Nanobody designs against a Sphingobium nuclear transport factor 2 family protein

The target, possibly a single domain of this protein, had the sequence: MSAEDRLAIQELAYQYAHYIDSFDPDNWAQIFTPDAILDETAFFPDALFIGRGAIRAYGEKISRNVDQLVHLITNHIISDLTPGTARGTAVAIVQTMRKTGEHLRFYVKYEDEYVKVGDRWLIAKKLLRASLPPEKVTAA

The starting binder, a 116-residue nanobody (VHH), had the sequence: EVQLVESGGGLVQAGGSLRLSCAASGSISSLNLMGWYRQAPGKQRVVVASIIADVLTNYSNSVKGRFTISRDNAKNTVYLQMNSLKPEDTAVYYCWLRTYRRTDYWGQGTQVTVSS

Structure prediction before any mutation:
């Protein structure tokens, strides 16, 4: 089992947060495979995005409607690692300030599938699951 | 199993207001996604608003600022306050719930008619 592969997959989870929190939908979409699935339908009725184009467009929608966004990714467990595929689970705390003024915190469990393309690991599937009830952030 | 019962539809003049209610019974969690879809004559059923617990809300662009979704978790009841109604809001409004296991449940629908 390659430690280098595990580190690359772990960084991929952080790049997911880094690019969308920076409102960089182009680089965000590029960490997914061309036909990847991002499934957020546990949180939003129509949030099933298939392919880099749809994922990029979703990142642009987030950039237009969100003022600040933070994903704190933790508890990343990589499983079923092969030379070309892997699975993962992670937990995130997501805090968002919407341009409409809403300040929310919610809790996400990720269920991921990864594939290696050439020398690079990419996200083939990311499924979001709810865990704890979302909260309004009561700022001081 | 989940059962959804809507109320509050009717006829209203443009600029008016209506409040829809949907009571859910059965195996319900505050983590379930609840909301409202609508179907205008000859159109597909589309999302209007959704809510998880009483906090995480989402709205379609056509209703933002005019409609407010809310939820009473103790009563498993979701509400849609519809203000500044327009003729294009005329539709059958369906209460909807999605379970943790991704099963969708639908109410029977309630007609909302906005006259000019």
């Amino acid at each position: 089992m390659s430690a280098e592969d595990r580190l690359a997959i772990q960084e991929l989870a952080y790049q997911y947060a880094h690019y969308i929190d920076s409102f960089d939908p182009d680089n965000w979409a590029q960490i997914f495979t061309p036909d990847a699935i991002l499934d957020e339908t546990a949180f939003f009725p129509d949030a099933l995005f298939i392919g880099r184009g749809a994922i990029r467009a979703y990142g642009e929608k987030i950039s237009r409607n969100v003022d600040q966004l933070v994903h704190l990714i933790t508890n990343h467990i990589i499983s079923d690692l092969t030379p070309g595929t892997a699975r993962g689970t992670a937990v995130a705390i997501v805090q968002t300030m919407r341009k409409t003024g809403e300040h929310l915190r919610f809790y996400v469990k990720y269920e991921d599938e990864y594939v290696k393309v050439g020398d690079r690991w990419l996200i083939a599937k990311k499924l979001l699951r709810a865990s704890l009830p979302p909260e309004k952030v009561t700022a001081a | 199993e989940v059962q959804l019962v809507e109320s509050g539809g009717g006829l209203v003049q443009a600029g008016g207001s209506l409040r829809l209610s949907c009571a859910a019974s059965g195996s319900i969690s505050s983590l379930n996604l609840m909301g409202w879809y609508r179907q205008a004559p000859g159109k597909q059923r589309v999302v209007v608003a959704s809510i998880i617990a009483d906090v995480l809300t989402n709205y379609s662009n056509s209703v933002k600022g005019r409609f407010t979704i809310s939820r009473d978790n103790a009563k498993n009841t979701v509400y849609l306050q519809m203000n500044s109604l327009k003729p294009e809001d005329t539709a059958v409004y369906y209460c909807w719930l999605r379970t943790y296991r991704r099963t969708d449940y639908w109410g029977q629908g309630t007609q909302v008619t906005v006259s000019s």

The site on the target included a loop running from Thr41 to Asp46, with exposed Phe43, Phe44 and Pro45, and a stretch from Leu127 to Lys136 that passed from strand into loop. Asp39 lay on a neighboring strand. Numbering is sequential along each chain and follows no antibody scheme.

All structures described here, and all gains and losses in binding, were computed rather than measured. Each design was made from the best one so far, called the template, and compared with it.

The binder bearing p.Ser50Thr + p.Ala53Ile was predicted to stick to the target far worse than the starting template. In the binder's CDR2, Ser50 had rested against target Pro45 and Ala53 against target Pro134. The variant could not be placed reliably on the target. Both replacements were larger and beta-branched, so crowding against the rigid prolines was plausible, though neither mutation was tested alone.

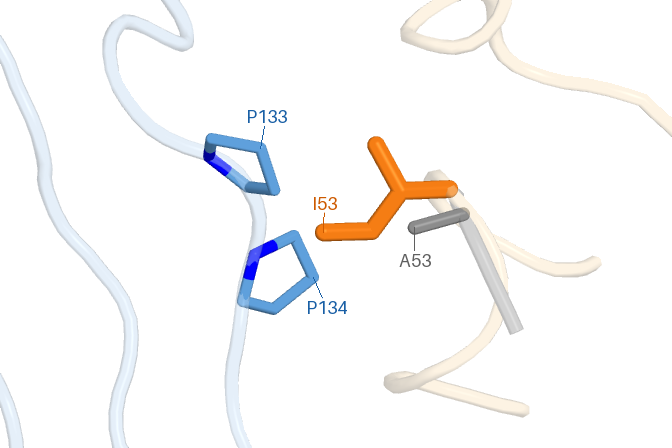
The p.Ala53Ile variant is laid onto the earlier pose near target Pro133 and Pro134, with the old side chain gray, the new one orange and target residues blue. Here and below, any dashes link polar atoms that lie close in one sampled model; the text counts only contacts that most of the models share.

The computed outcome of p.Tyr100Asn was a more stable complex. Tyr100, in the binder's CDR3, had only grazed target Arg129 and Ala130. Asn100 settled against both, hydrogen bonding to the Ala130 backbone and, through its own backbone, to Arg129. A short polar side chain probably let the loop approach this strand more closely, which seemed to outweigh bringing binder Arg101 near the like charge of target Arg129. This design became the template.

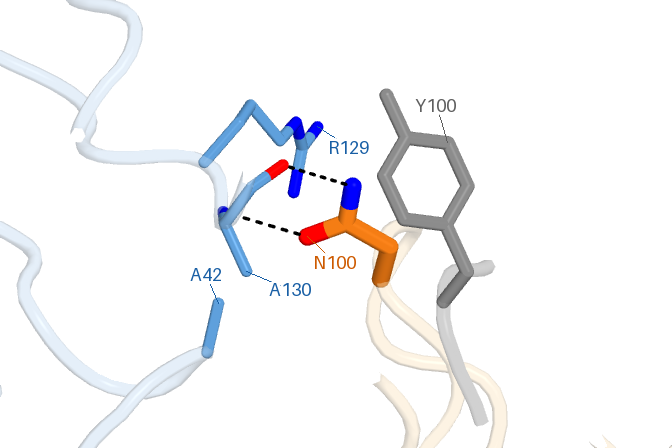
The p.Tyr100Asn mutation is shown with target Ala42, Arg129 and Ala130.

The predicted consequence of p.Ser50His + p.Leu56Gly was greatly weakened binding, and no dependable pose emerged. Binder Ser50 had touched target Pro45, while binder Leu56 had covered target Phe44 and Pro134. Histidine may have been too large beside the proline, and glycine removed a hydrophobic side chain altogether. Either could have accounted for the loss.

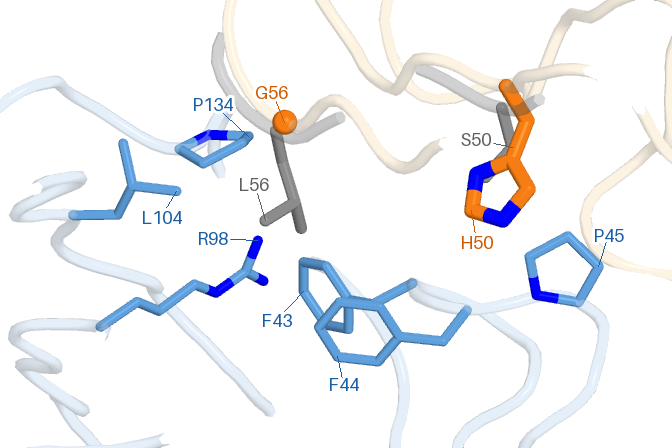
The p.Ser50His + p.Leu56Gly mutations are shown with target Phe43, Phe44, Pro45 and Pro134.

The modelled effect of p.Arg102Tyr on binding, judged against the template, was a reduction. Arg102 in CDR3 had formed a salt bridge with target Asp39, although it also sat near target Arg129. Tyr102 lay against target Thr41, Ala42 and Leu127 and hydrogen bonded to the Leu128 backbone. Elsewhere, binder Arg98 lost its bond to the target Pro45 backbone, and binder Asn100 fitted less closely against target Ala130. The ring's new contacts apparently did not repay the lost charge pair and these shifts.

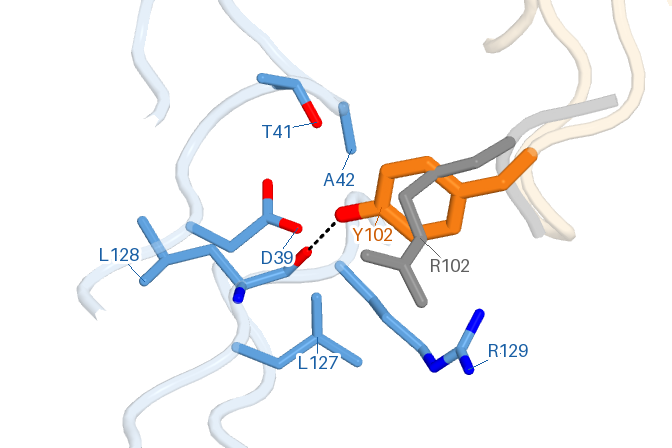
The p.Arg102Tyr mutation is shown with target Asp39, Thr41, Ala42, Leu127 and Leu128.

In simulations of the complex, the p.Leu33Phe + p.Asn100Ser variant bound far less favorably than the template and had no trustworthy placement. Leu33 in CDR1 had nestled against target Phe43, Phe44 and Pro45, where an aromatic ring may not have fitted. Serine may also have been too short to keep the bond from binder Asn100 to the target Ala130 backbone. The two effects could not be separated.

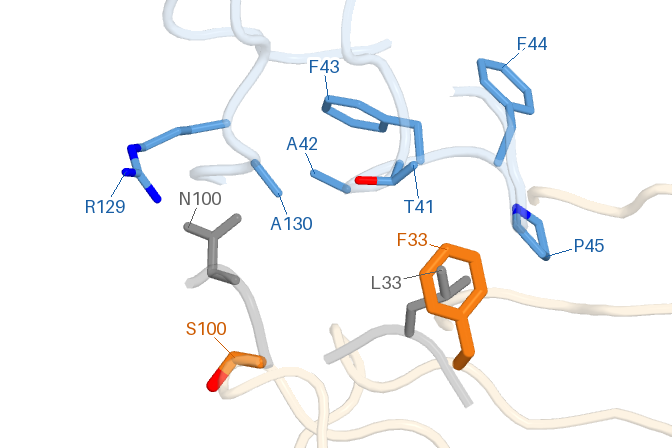
The p.Leu33Phe + p.Asn100Ser mutations are shown with target Phe43, Phe44, Pro45, Arg129 and Ala130.

Following p.Asn100Phe, the binder was expected to bind more weakly. The hydrogen bonds from Asn100 to target Arg129 and Ala130 disappeared, and Phe100 made no lasting contact. Binder Arg101 no longer sat near target Arg129, but that relief was evidently insufficient. Together with the original tyrosine, this suggested that a large ring was poorly suited to a spot offering backbone hydrogen bonds.

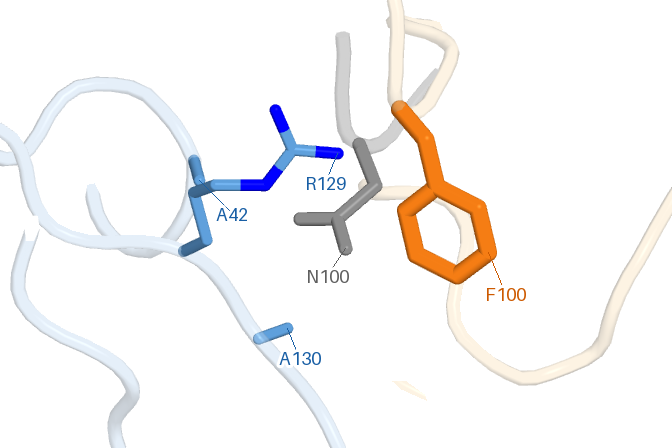
The p.Asn100Phe mutation is shown with target Ala42, Arg129 and Ala130.

The binder bearing p.Ile52Phe + p.Asn58Tyr was predicted to hold the target better than the template. Binder Ile52 had touched target Phe43 and Pro134; Phe52 kept these and also reached Ala42 and Ala130, bridging both segments of the site. Binder position 58 moved from target Phe44 to Pro45, and aromatic rings often stack well on proline. Binder Arg102 gained contact with target Leu127.

Some contacts were lost: binder Val55 left target Glu135, and the backbones of binder Thr57 and Asn100 no longer bonded to target Arg98 and Arg129, respectively. Broader hydrophobic contact probably compensated, although neither mutation could be credited alone. This design became the template, carrying Phe52, Tyr58 and Asn100 forward.

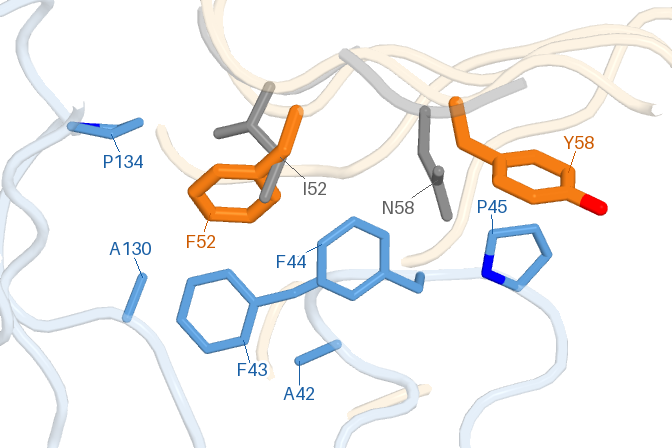
The p.Ile52Phe + p.Asn58Tyr mutations are shown with target Ala42, Phe43, Phe44, Pro45, Ala130 and Pro134.

The computed outcome of p.Tyr58Ile + p.Arg98Gln was a strongly destabilized complex. Binder Ile58 touched target Phe44 instead of Pro45. Arg98 in the binder's CDR3 had lain along target Thr41 and hydrogen bonded to the backbones of Thr41 and Pro45, whereas the shorter Gln98 kept only the Thr41 bond. Binder Leu33 also lost target Phe43 and Phe44, and binder Phe52 lost target Ala42, suggesting a general loosening around this loop.

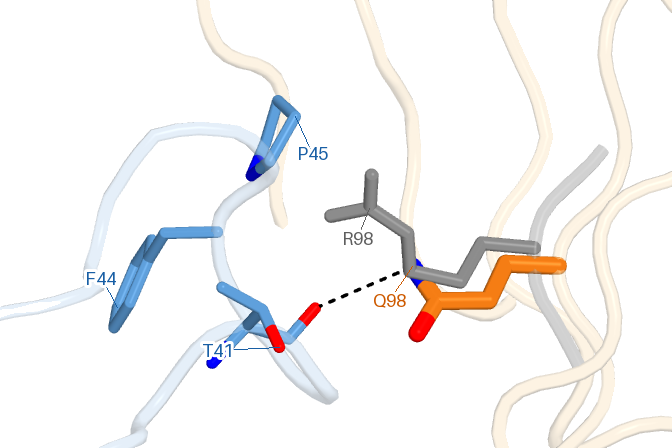
The p.Arg98Gln mutation is shown with target Thr41, Phe44 and Pro45.

The predicted consequence of p.Phe52Gly + p.Leu56Thr was much weaker binding, with no credible arrangement of the complex. Glycine removed the binder ring spanning target Ala42, Phe43, Ala130 and Pro134. Threonine put a smaller, more polar group where binder Leu56 had covered target Phe43 and Phe44. Together they probably stripped away too much hydrophobic surface.

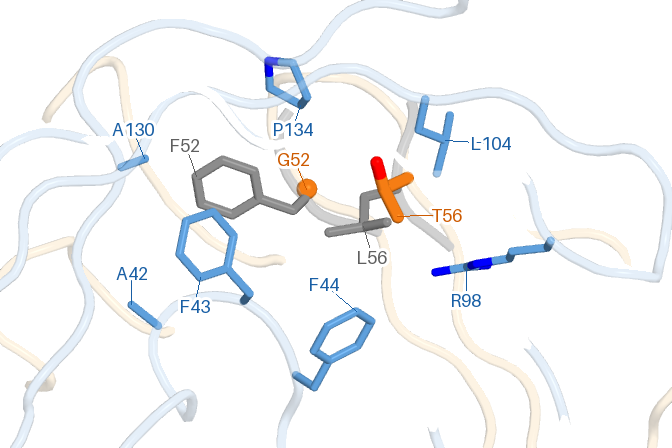
The p.Phe52Gly + p.Leu56Thr variant is laid onto the earlier pose near target Ala42, Phe43, Phe44, Ala130 and Pro134.

Judged against the template, the modelled effect of p.Arg98Thr was a reduction in binding. Binder Thr98 merely brushed target Thr41 and made none of the arginine's backbone hydrogen bonds. Binder Phe52 lost target Ala42, and binder Arg102 lost target Leu127. This single mutation suggested that the arginine's reach and hydrogen bond donors helped seat the neighboring contacts too.

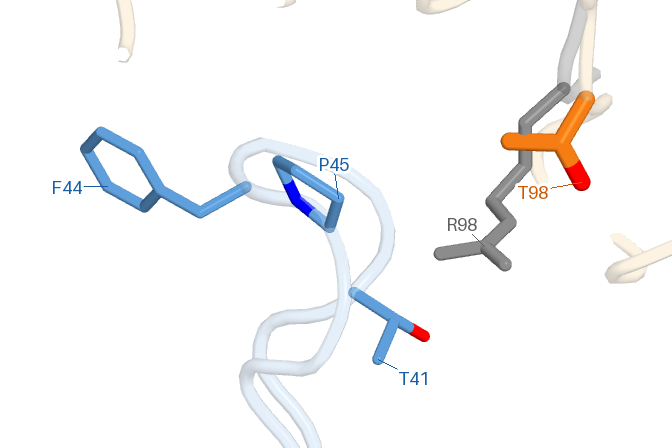
The p.Arg98Thr mutation is shown with target Thr41, Phe44 and Pro45.

In simulations, the p.Leu33Trp variant bound far less favorably than the template, and its position on the target was unresolved. Binder Leu33 had fitted against target Phe43, Phe44 and Pro45. Tryptophan offered more hydrophobic surface, but its rigid double ring probably lacked room. That reading also fitted the earlier design containing Phe33.

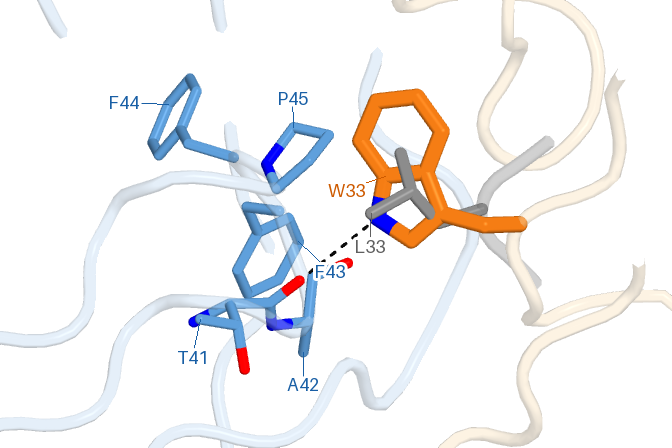
The p.Leu33Trp mutation is shown with target Phe43, Phe44 and Pro45.

Following p.Phe52Thr + p.Arg102Val, the binder was expected to bind much more weakly, and it found no convincing pose. Threonine was unlikely to span the surface covered by binder Phe52. Valine could not reproduce the salt bridge from binder Arg102 to target Asp39, and was probably too short for its contacts with Ala42 and Leu127. The share of each mutation remained unknown.

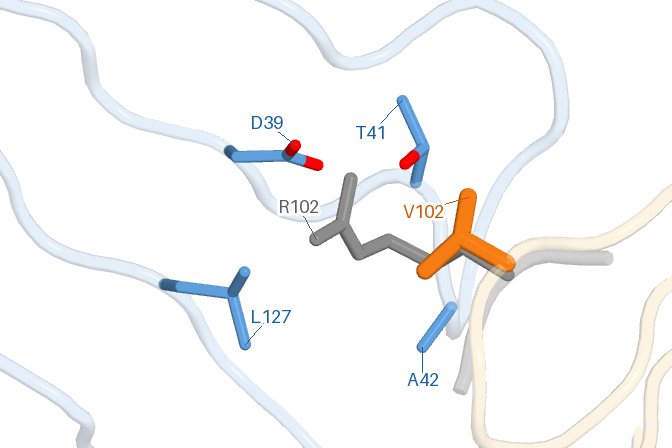
The p.Arg102Val mutation is shown in the variant laid onto the earlier pose, with target Asp39, Thr41, Ala42 and Leu127.

The binder bearing p.Asn100Tyr + p.Arg102Tyr was predicted to stick far worse than the template. Restored Tyr100 made a backbone hydrogen bond to target Arg129 but lacked the asparagine's close fit and its bond to Ala130. Tyr102 traded the salt bridge with target Asp39 for contact with Thr41 and bonds to the Ala42 and Leu128 backbones. Binder Arg98 lost target Thr41, and binder Phe52 lost target Ala42. Each tyrosine had also been the less favorable residue in an earlier single comparison.

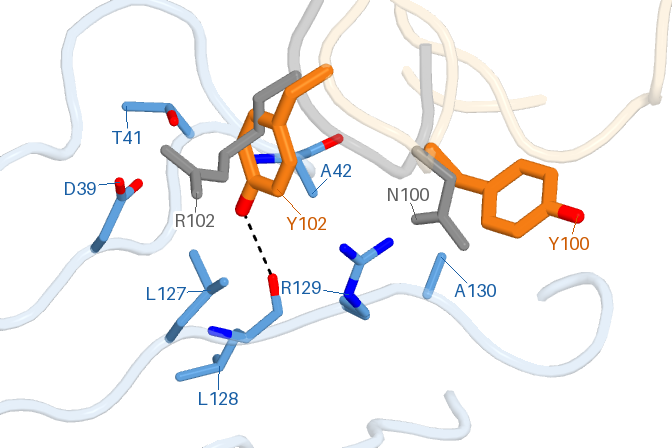
The p.Asn100Tyr + p.Arg102Tyr mutations are shown with target Asp39, Thr41, Ala42, Leu128, Arg129 and Ala130.

The computed outcome of p.Leu56Arg was a severely destabilized complex that could not be modelled with confidence. Binder Leu56 had lain against target Phe43 and Phe44. Arginine brought a long, charged side chain to this hydrophobic patch, with the target's own Arg98 nearby. Poor burial of the charge, or repulsion, may have been responsible.

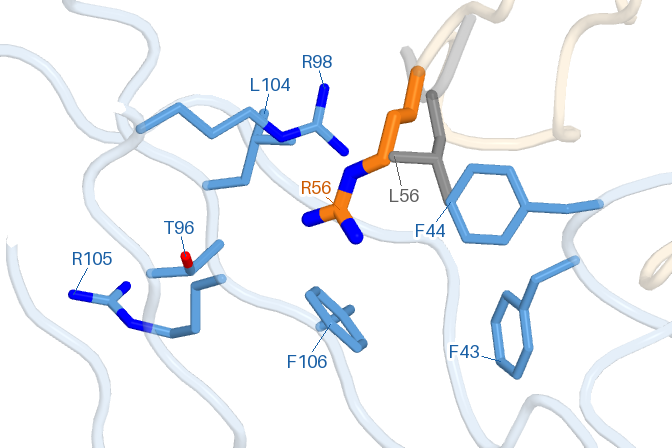
The p.Leu56Arg variant is laid onto the earlier pose near target Phe43, Phe44, Arg98 and Leu104.

The predicted consequence of p.Arg98Pro was sharply weakened binding. Binder Pro98 had no persistent contact with the target, so the bonds to the Thr41 and Pro45 backbones were gone. Binder Leu33 gained target Ala42, but binder Leu31, Phe52 and Asn100 lost their links to target Leu132, Ala42 and the Ala130 backbone, respectively. Besides donating no hydrogen bonds, proline may have distorted CDR3.

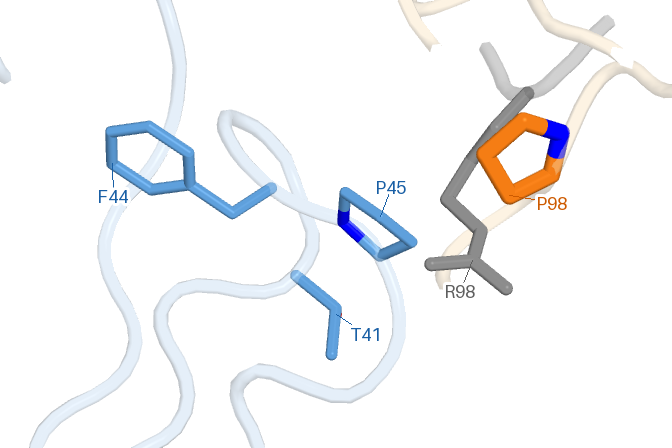
The p.Arg98Pro mutation is shown with target Thr41, Phe44 and Pro45.

The modelled effect of p.Arg98Ile + p.Asn100Gly was reduced binding relative to the template. Binder Ile98 and Gly100 only skimmed target Thr41 and Arg129, respectively, and the hydrogen bonds at both positions vanished. Binder Tyr37 gained a hydrogen bond to target Asp46, and binder Leu33 reached target Ala42. These gains apparently fell short, as binder Leu31, Phe52 and Arg102 also shed contacts.

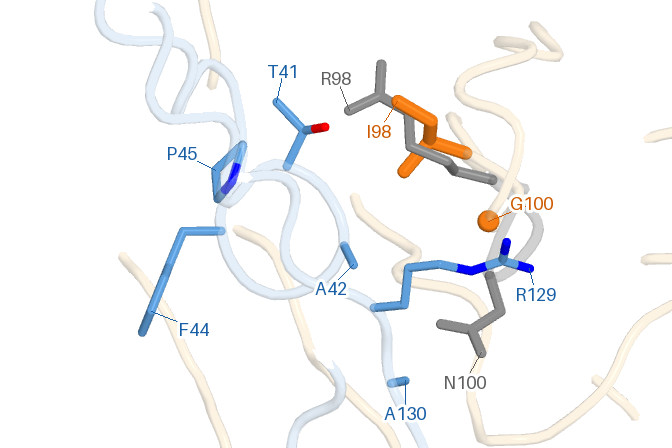
The p.Arg98Ile + p.Asn100Gly mutations are shown with target Thr41, Pro45, Arg129 and Ala130.

In simulations, the p.Val55Ala + p.Arg98Ile variant bound far less favorably than the template and had no well-defined pose. Alanine trimmed a CDR2 side chain that had touched target Pro134 and Lys136, while isoleucine could not supply the hydrogen bonds of binder Arg98. The previous design had kept a pose with Ile98, hinting that Val55 mattered, but its different partner mutation left this uncertain.

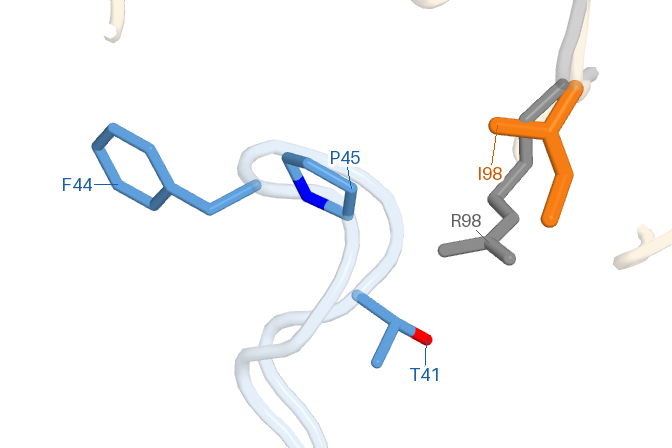
The p.Arg98Ile mutation is shown in the variant laid onto the earlier pose, with target Thr41, Phe44 and Pro45.

The best design overall carried p.Ile52Phe + p.Asn58Tyr + p.Tyr100Asn. It was predicted to bind far better than the starting nanobody, with moderate confidence in the modelled interface.

Its sequence was: EVQLVESGGGLVQAGGSLRLSCAASGSISSLNLMGWYRQAPGKQRVVVASIFADVLTYYSNSVKGRFTISRDNAKNTVYLQMNSLKPEDTAVYYCWLRTNRRTDYWGQGTQVTVSS

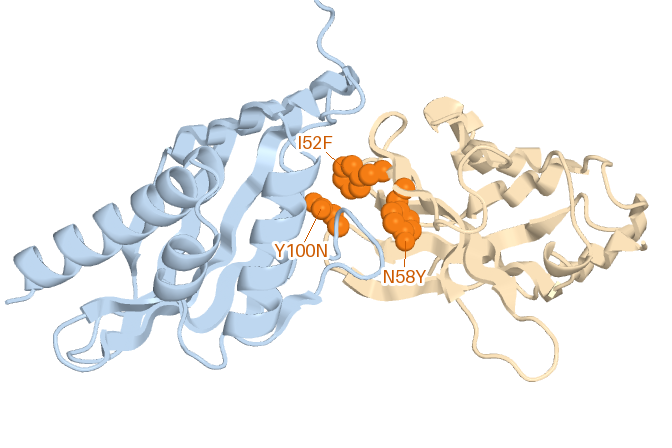
The whole final complex is shown with the target pale blue, the binder pale orange and the side chains that differ from the start as orange spheres.

The predictions favored a close hydrophobic fit around target Phe43, Phe44, Pro45 and Pro134. On the binder, this meant leucines at 33 and 56 and the aromatic pair Phe52 and Tyr58, which were introduced together. Small residues at 50 and 53 and valine at 55 were retained, though they were only changed in double mutants. Binder Leu31, Val47 and Trp96 also touched the target but were never varied.

In the binder's CDR3, the predictions favored specific polar partners: Arg98 for the backbone of target Thr41 and Pro45, Asn100 for the backbone of target Ala130, and Arg102 for target Asp39. They argued against large rings at binder positions 33 and 100, a positive charge at 56, shorter side chains at 98 and loss of the salt bridge at 102. Designs that shrank 52 or 56 also fared poorly, always alongside another mutation.